# Nanobody design against Neorhizobium RecO

The target is the DNA repair protein RecO from an unclassified Neorhizobium, possibly just one domain of it.

Target sequence: LDEHLGEFKLEPIRLRAAKLMERATAVYGVQAMGALLRLLPERDPHPHLFEALDIILDAFDDPSDAGELFVRFELAVLNDLGFGLDLTECAATGGRENLVYVSPKTGRAVSREAGMPYADRMLALPGFLSEGAASAADRDSMAEAFRLTGYFLHRHVYEPRGLTENAARDGFVQAALKALSKDTERQTG

Starting nanobody (VHH): QVQLVETGGGSVQAGDSLTLSCAASERTSSIKIVGWYRQVPGKEREPVAALFVRRGRTNYADSVEGRFTISRDNAKNTMYLRMSSLKPEDTAVYYCAALGLSANRPIELYWGQGTQVTVSS

Backbone model:
Amino acid sequence: LDEHLGEFKLEPIRLRAAKLMERATAVYGVQAMGALLRLLPERDPHPHLFEALDIILDAFDDPSDAGELFVRFELAVLNDLGFGLDLTECAATGGRENLVYVSPKTGRAVSREAGMPYADRMLALPGFLSEGAASAADRDSMAEAFRLTGYFLHRHVYEPRGLTENAARDGFVQAALKALSKDTERQTG
Amino acid sequence: QVQLVETGGGSVQAGDSLTLSCAASERTSSIKIVGWYRQVPGKEREPVAALFVRRGRTNYADSVEGRFTISRDNAKNTMYLRMSSLKPEDTAVYYCAALGLSANRPIELYWGQGTQVTVSS
């Protein structure tokens, strides 16, 4: 039965979660990513996703990096479910410059120029997700990323199944953003 | 399709150094994490070292921190694990791994076939 395969796949995750239980981001992140993997079709066991999660968790010890890894995992799962985004080229122009929006309808990137007439109806494309991006995520761009992936997970995965979003994800988002705020507290005054 | 091949394993004495190499057959820009793992027969595979490619941040298992260094040479498509002050408990099969995470493509996960390291007391 799938429970035996699930126990096998969950055992490494649970062991690493025990080592990571000292951090709220790790606890919530393991719970949220695990819940997301349970939505995958049983006929395709996706051992590569579970192995990928193990590797991500080995690098998950720095809360400042955890958010980016989590968002990239969510994007990969969306892709495996058939709802992958296309963030490499502007949907309107084919160009690769100034990609700052994502169409909530199509999941495709849009340049500032092409998207500006519709900006109030677009999702933000955080800079660190752009191909060739030089900048690391900061609190604001990380929040944009969580909103981006959260929107598509809700629309394509949770809403059609009559499910509500996992509370562990909300916990992770808050913990990750809090960790990034620590980097800017030195300038308060 | 990327293949990872480990070399550099062997038998050494406690206190010696070894450097493992992991050559990739092709370069891909989607790789975000590279790492080294090890496994003793009858035990679970355990992480040894990881490198988050974008920021260059490294992470090490407590048991090897200060003794092992992970690095990579993009020009050669090669990752390294420099191991110093080796102990008998470092004896294991060592595997390199590479993980690609892209918004537009399936997850790419590659494992090497492993190389034996044996450390005698």

The site is mostly helical. It combines a hydrophobic face (L49, A52, I55, I56, L69, F73, A76) with an acidic patch (D58, D61, D62, D65, E68), beside which lies the positive R72. Numbering is sequential along each chain and follows no antibody scheme.

All structures and binding effects here are computed, so however believable they look, none has been measured. Each candidate is made from the incumbent, the best design so far, and compared with it.

## The CDR loops around the target's E68 and R72

The first candidate swaps R54N in CDR2 and is a better predicted binder. The arginine forms a salt bridge with the target's E68 and hydrogen bonds to the backbone of A133 and S135, but it also lies near the like-charged R72. Asparagine holds E68 through a neutral hydrogen bond, and the binder's I33 and A50 gain packing on the target's A59. Relief of the repulsion probably outweighs the lost bonds. This candidate becomes the incumbent.

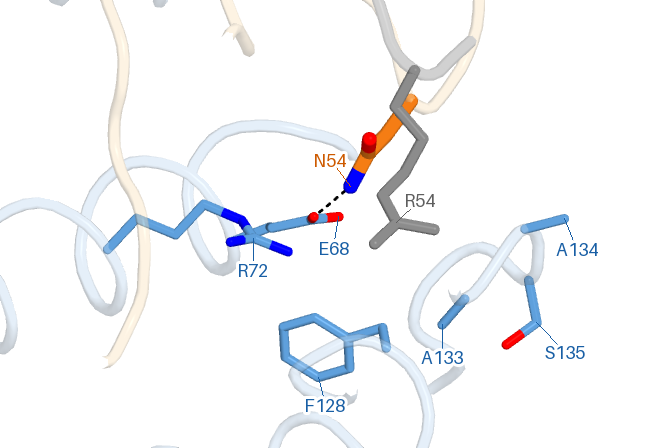
R54N near the target's E68, R72, A133 and S135, with the old side chain gray, the new one orange and target residues blue. Here and below, any dashes link polar atoms that lie close in one sampled model; a bond that most other predictions lack is treated as absent in the text.

With N104I in CDR3, the design is less likely to bind, by the model. The asparagine only grazes the target's N79 and residues 85 to 88, whereas isoleucine packs on T88. The pose shifts, however, and the binder's K32 leaves the target's R72 while I33 leaves I56 and A59. A contact at the rim seems a poor trade for these central ones, and N104 stays.

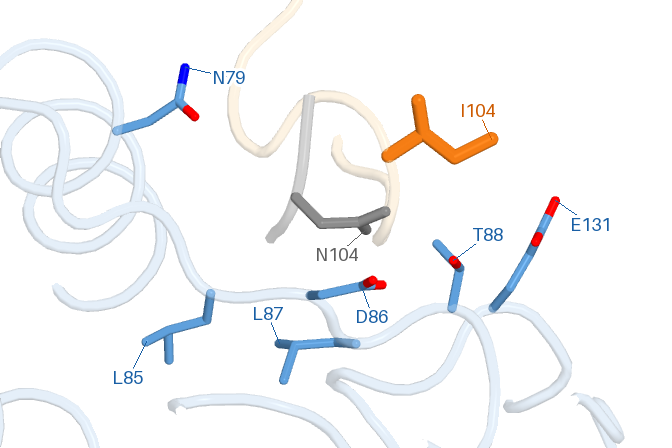
N104I beside the target's N79, D86, L87 and T88.

Together, R55S, I107L and L109M are predicted to destabilize the complex. The binder's R55 has a salt bridge with the target's D65 and packs on S64 and A136, while serine hardly reaches the surface. Leucine 107 moves off the target's H48 and L49 toward I56, R72 and F73, and methionine 109 keeps the leucine's partners, E51 and I55. The lost salt bridge is a plausible cost, but the pose also moves and the swaps cannot be separated. None is kept.

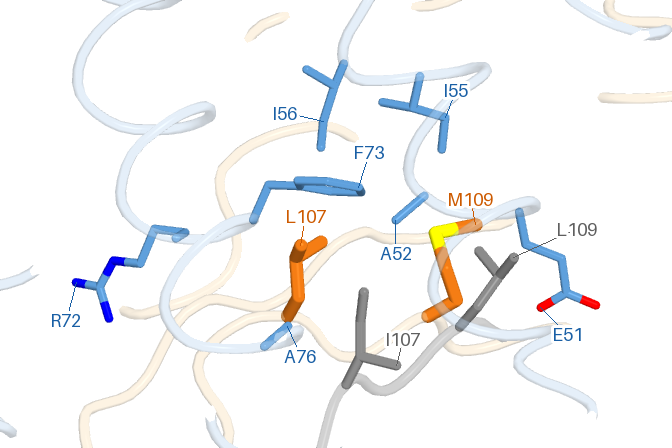
I107L and L109M against the target's E51, A52, I55, I56, R72, F73 and A76.

Combining S29A and K32R in CDR1 with N54S makes the design more likely to bind, by the model. Position 29 goes from brushing the target's E131 to having no steady contact. Like the lysine, R32 packs on the target's R72 despite their shared charge, but it adds a salt bridge with E68. Serine 54 preserves the hydrogen bond to E68, and the binder's R55 gains a salt bridge with D62. Better charge pairing may explain the gain, though no one swap can claim it. All three pass into the new incumbent.

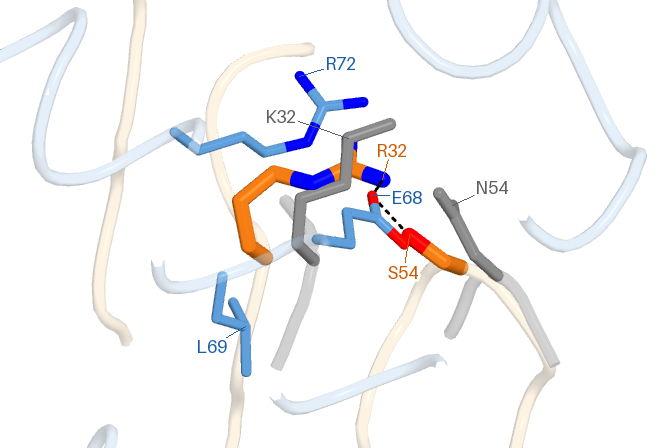
K32R and N54S near the target's E68, L69 and R72.

## CDR2 at the acidic patch and CDR3 at the rim

The candidate with S54T, R55G and R57I is a much poorer predicted binder. In the incumbent, R55 pairs with the target's D62 and D65, and R57 with D61 and D65. Glycine barely reaches D62, isoleucine only packs on it, and threonine 54 drops the hydrogen bond to E68. The pose shifts, probably because the loop has no positive charge left at these positions to anchor it on the aspartates. The incumbent stands.

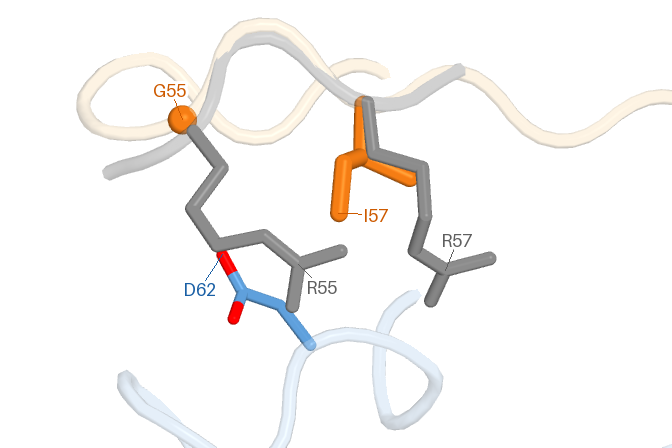
R57I and R55G by the target's D62, with the old binder laid onto the new pose.

S54T, R55E and A103F in combination are predicted to destabilize the complex greatly. Glutamate 55 puts a negative charge beside the target's D65, turning attraction into repulsion, and threonine again fails to hydrogen bond with E68. Phenylalanine 103 packs on the target's L75 and L87, as alanine already does. The charge reversal is the likeliest cause, although it is not tested alone. The set is dropped.

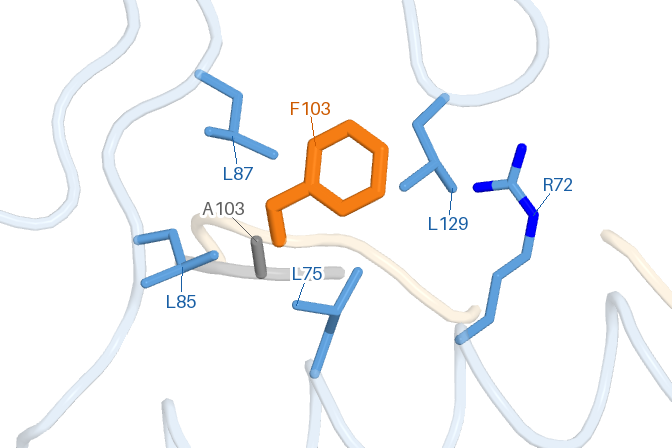
A103F among the target's R72, L75, L85, L87 and L129.

Swapping R57K, A103Y and R105Y leaves the design far less likely to bind, by the model. Lysine keeps the salt bridge with the target's D61 but loses both the one with D65 and the hydrogen bond to the A59 backbone. Arginine's broader head can serve more partners at once. Tyrosine 103 leaves the target's L75 and L87 for T88 and E131, and tyrosine 105 lacks the backbone hydrogen bond to N79. With losses in both loops and a shifted pose, the blame cannot be divided, and nothing carries forward.

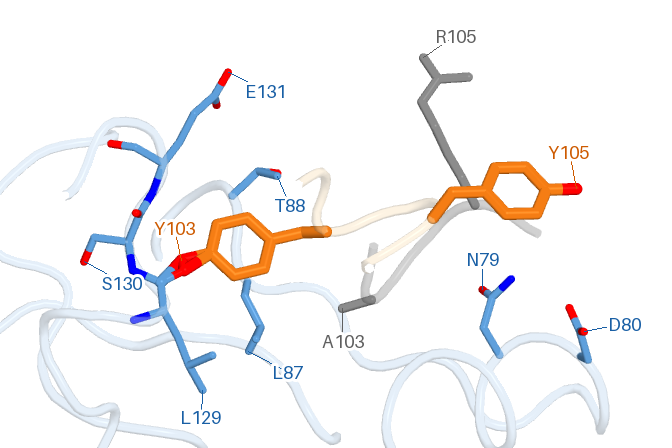
A103Y and R105Y near the target's N79, D80, L87, T88 and E131.

## CDR3 and position 52 along the target's helices

A candidate carrying F52M, L101E and P106Y is a far poorer predicted binder. Methionine 52 keeps the target's A59 but lets go of D58. Glutamate 101 gains a salt bridge with R72 at the price of leucine's packing on I56 and R72. Tyrosine 106, replacing a proline that makes little contact, packs on the target's L75, A76 and N79 and hydrogen bonds to N79. These additions apparently cannot offset a shifted pose in which the binder's I33 loses I56 and S54 loses E68. The incumbent is unchanged.

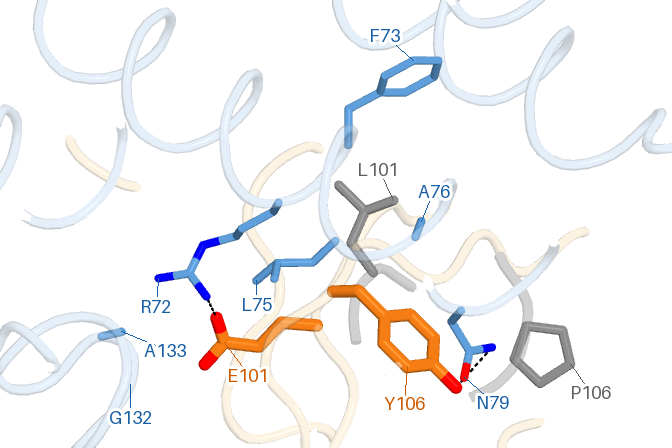
L101E and P106Y along the target's R72, L75, A76 and N79.

On its own, P106T is predicted to destabilize the complex strongly. Proline only skims the target's N79 and D80, while threonine packs on L75 and A76. Yet the pose moves, separating the binder's R32, I33 and S54 from R72, I56 and E68 respectively. Both replacements of this proline touch more of the target and fare badly, which suggests that its rigid ring sets the shape of CDR3. P106 stays.

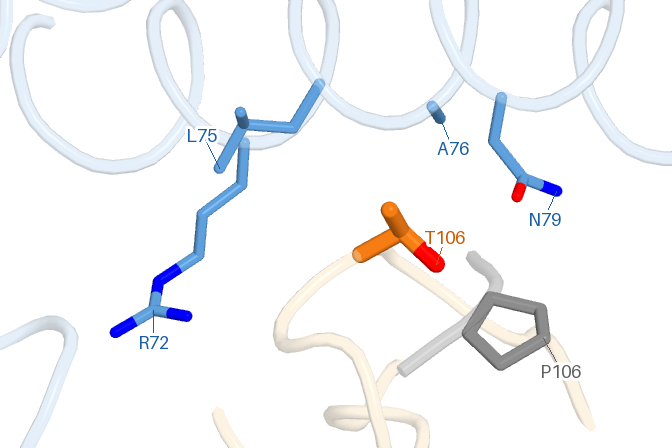
P106T by the target's L75, A76 and N79, with the old binder laid onto the new pose.

F52L leaves predicted binding about the same. Phenylalanine lies on the target's D58 and A59, and leucine, in a shifted pose, on A59, D65 and L69. The binder's Y37 and P47 take up D58, while R55 and R57 lose their salt bridges with D62 and D61. Gains and losses seem to cancel, so an aromatic ring appears dispensable here. The incumbent keeps its place.

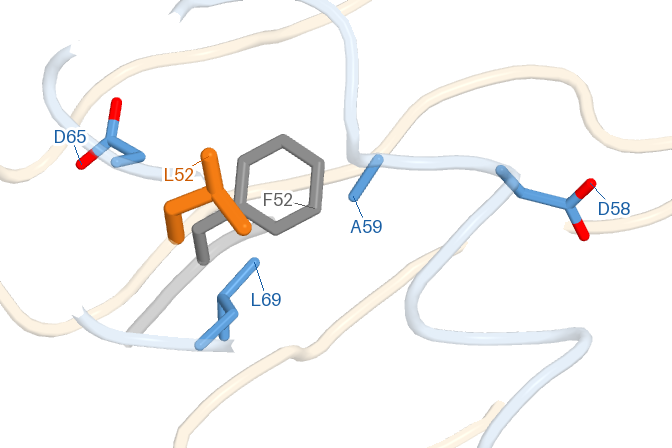
F52L against the target's D58, A59, D65 and L69.

The model makes I107L alone less likely to bind. Both isomers pack on the target's F73 and A76, but leucine exchanges L49 for R72. The binder's I33 and L101 also lose the target's I56. Isoleucine's branching near the backbone may fit this hydrophobic surface better, and it is retained.

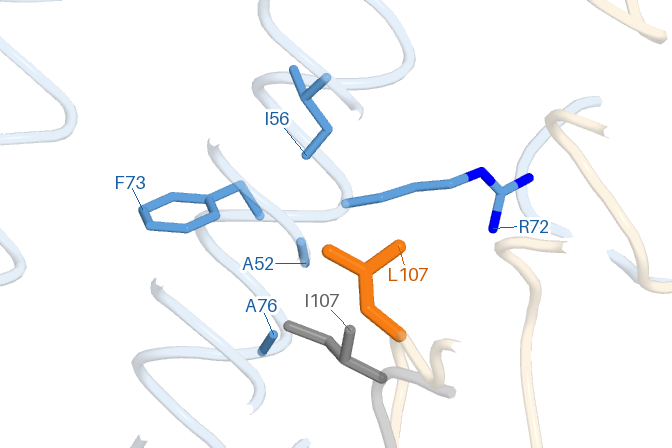
I107L near the target's R72, F73 and A76, with the old binder laid onto the new pose.

F52D yields a much poorer predicted binder. Packing on the target's D58 and A59 gives way to a carboxylate close to D65. The pose shifts, and the binder's R32, I33 and S54 lose R72, I56 and E68. Since leucine is tolerated, the trouble is probably the negative charge together with the loss of hydrophobic bulk. The swap is discarded.

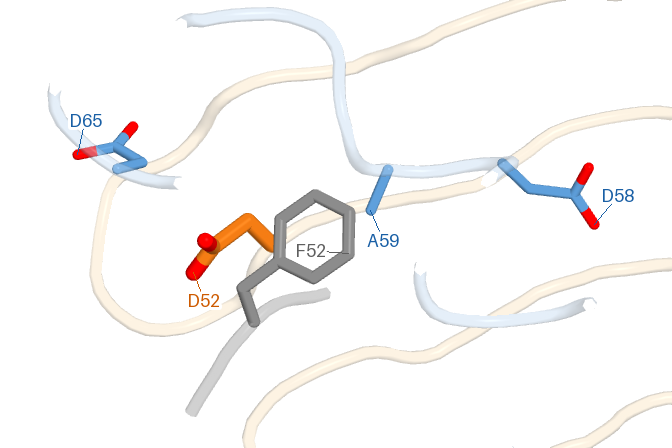
F52D beside the target's D58, A59 and D65.

## Position 55 at the acidic patch and position 107 on the hydrophobic face

With R55F, the design is less likely to bind, by the model. The ring packs on the target's D65, E68 and A136, but it cannot reproduce arginine's salt bridges with D62 and D65 or its hydrogen bond to S64. The binder's R57 also loses its bridge with D61. Packing seems an incomplete substitute for charge, so R55 remains.

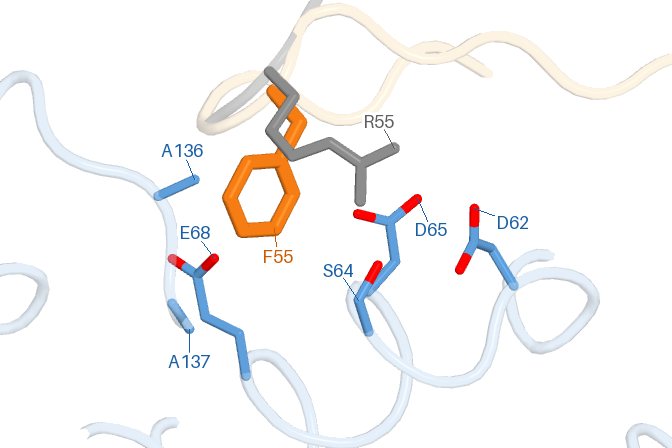
R55F among the target's D62, S64, D65, E68 and A136.

R55N is predicted to destabilize the complex severely. Asparagine hydrogen bonds to the target's D62 but gives up both salt bridges and the packing on A136. The pose shifts, again pulling the binder's R32, I33 and S54 off their partners. Reach and positive charge both appear to matter here, and the incumbent holds.

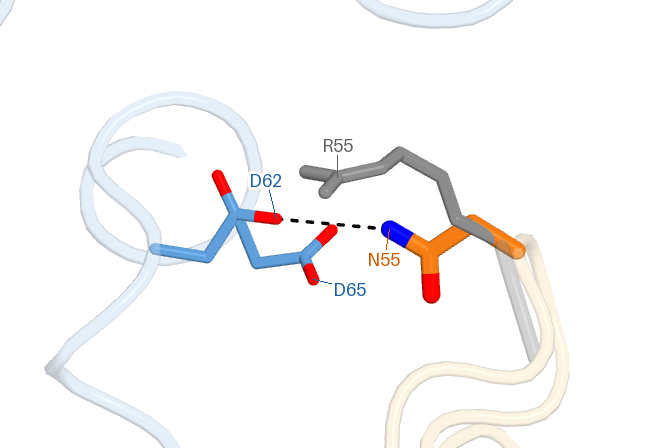
R55N by the target's D62 and D65, with the old binder laid onto the new pose.

The I107W candidate is a poorer predicted binder. Tryptophan packs on the same target residues as isoleucine, L49, F73 and A76, so the local contacts do not explain the result. Its bulk may disturb other positions, as the binder's W111 loses the target's E51 and R55 loses its bridge with D62. I107 stays.

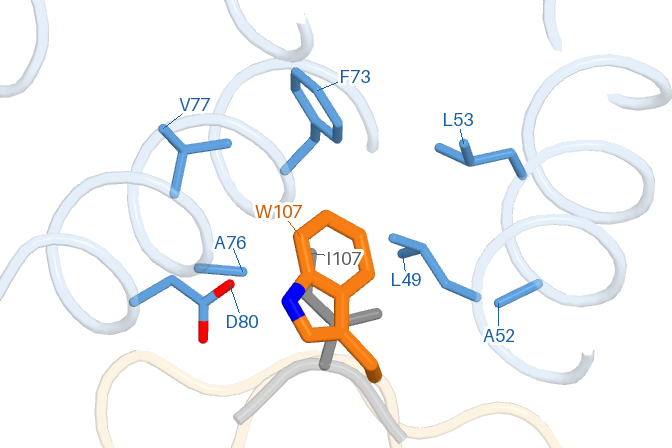
I107W among the target's L49, A52, F73 and A76.

## The whole interface

The best design overall is the fourth candidate, which differs from the start by S29A, K32R and R54S. It is a far better predicted binder than the starting nanobody, and its interface is modelled with confidence.

Final sequence: QVQLVETGGGSVQAGDSLTLSCAASERTASIRIVGWYRQVPGKEREPVAALFVSRGRTNYADSVEGRFTISRDNAKNTMYLRMSSLKPEDTAVYYCAALGLSANRPIELYWGQGTQVTVSS

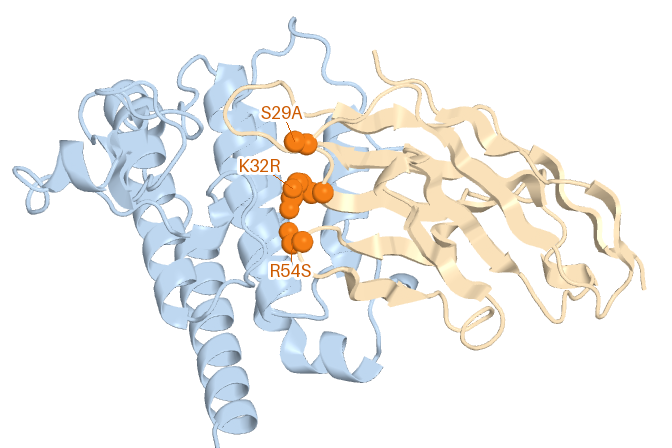
The final complex, with the target pale blue, the binder pale orange and side chains that differ from the start as orange spheres.

On the acidic patch, the predictions favor arginines at binder positions 55 and 57, which together engage the target's D61, D62 and D65. At E68 they favor a small neutral hydrogen bond donor at 54, serine or asparagine, and the best design adds a salt bridge from R32. Position 52 suits a hydrophobic side chain, either phenylalanine or leucine.

On the hydrophobic face, the modelled interface rests on the binder's I33, L99, L101, I107 and L109. Isoleucine is preferred to leucine or tryptophan at 107, and proline at 106 probably holds the loop in shape.

The predictions argue against negative charge near the target's D65, against removing the arginines at 55 and 57, and against extra rim contacts that displace the pose. A recurring warning sign in poorer candidates is the binder's I33 coming away from the target's I56.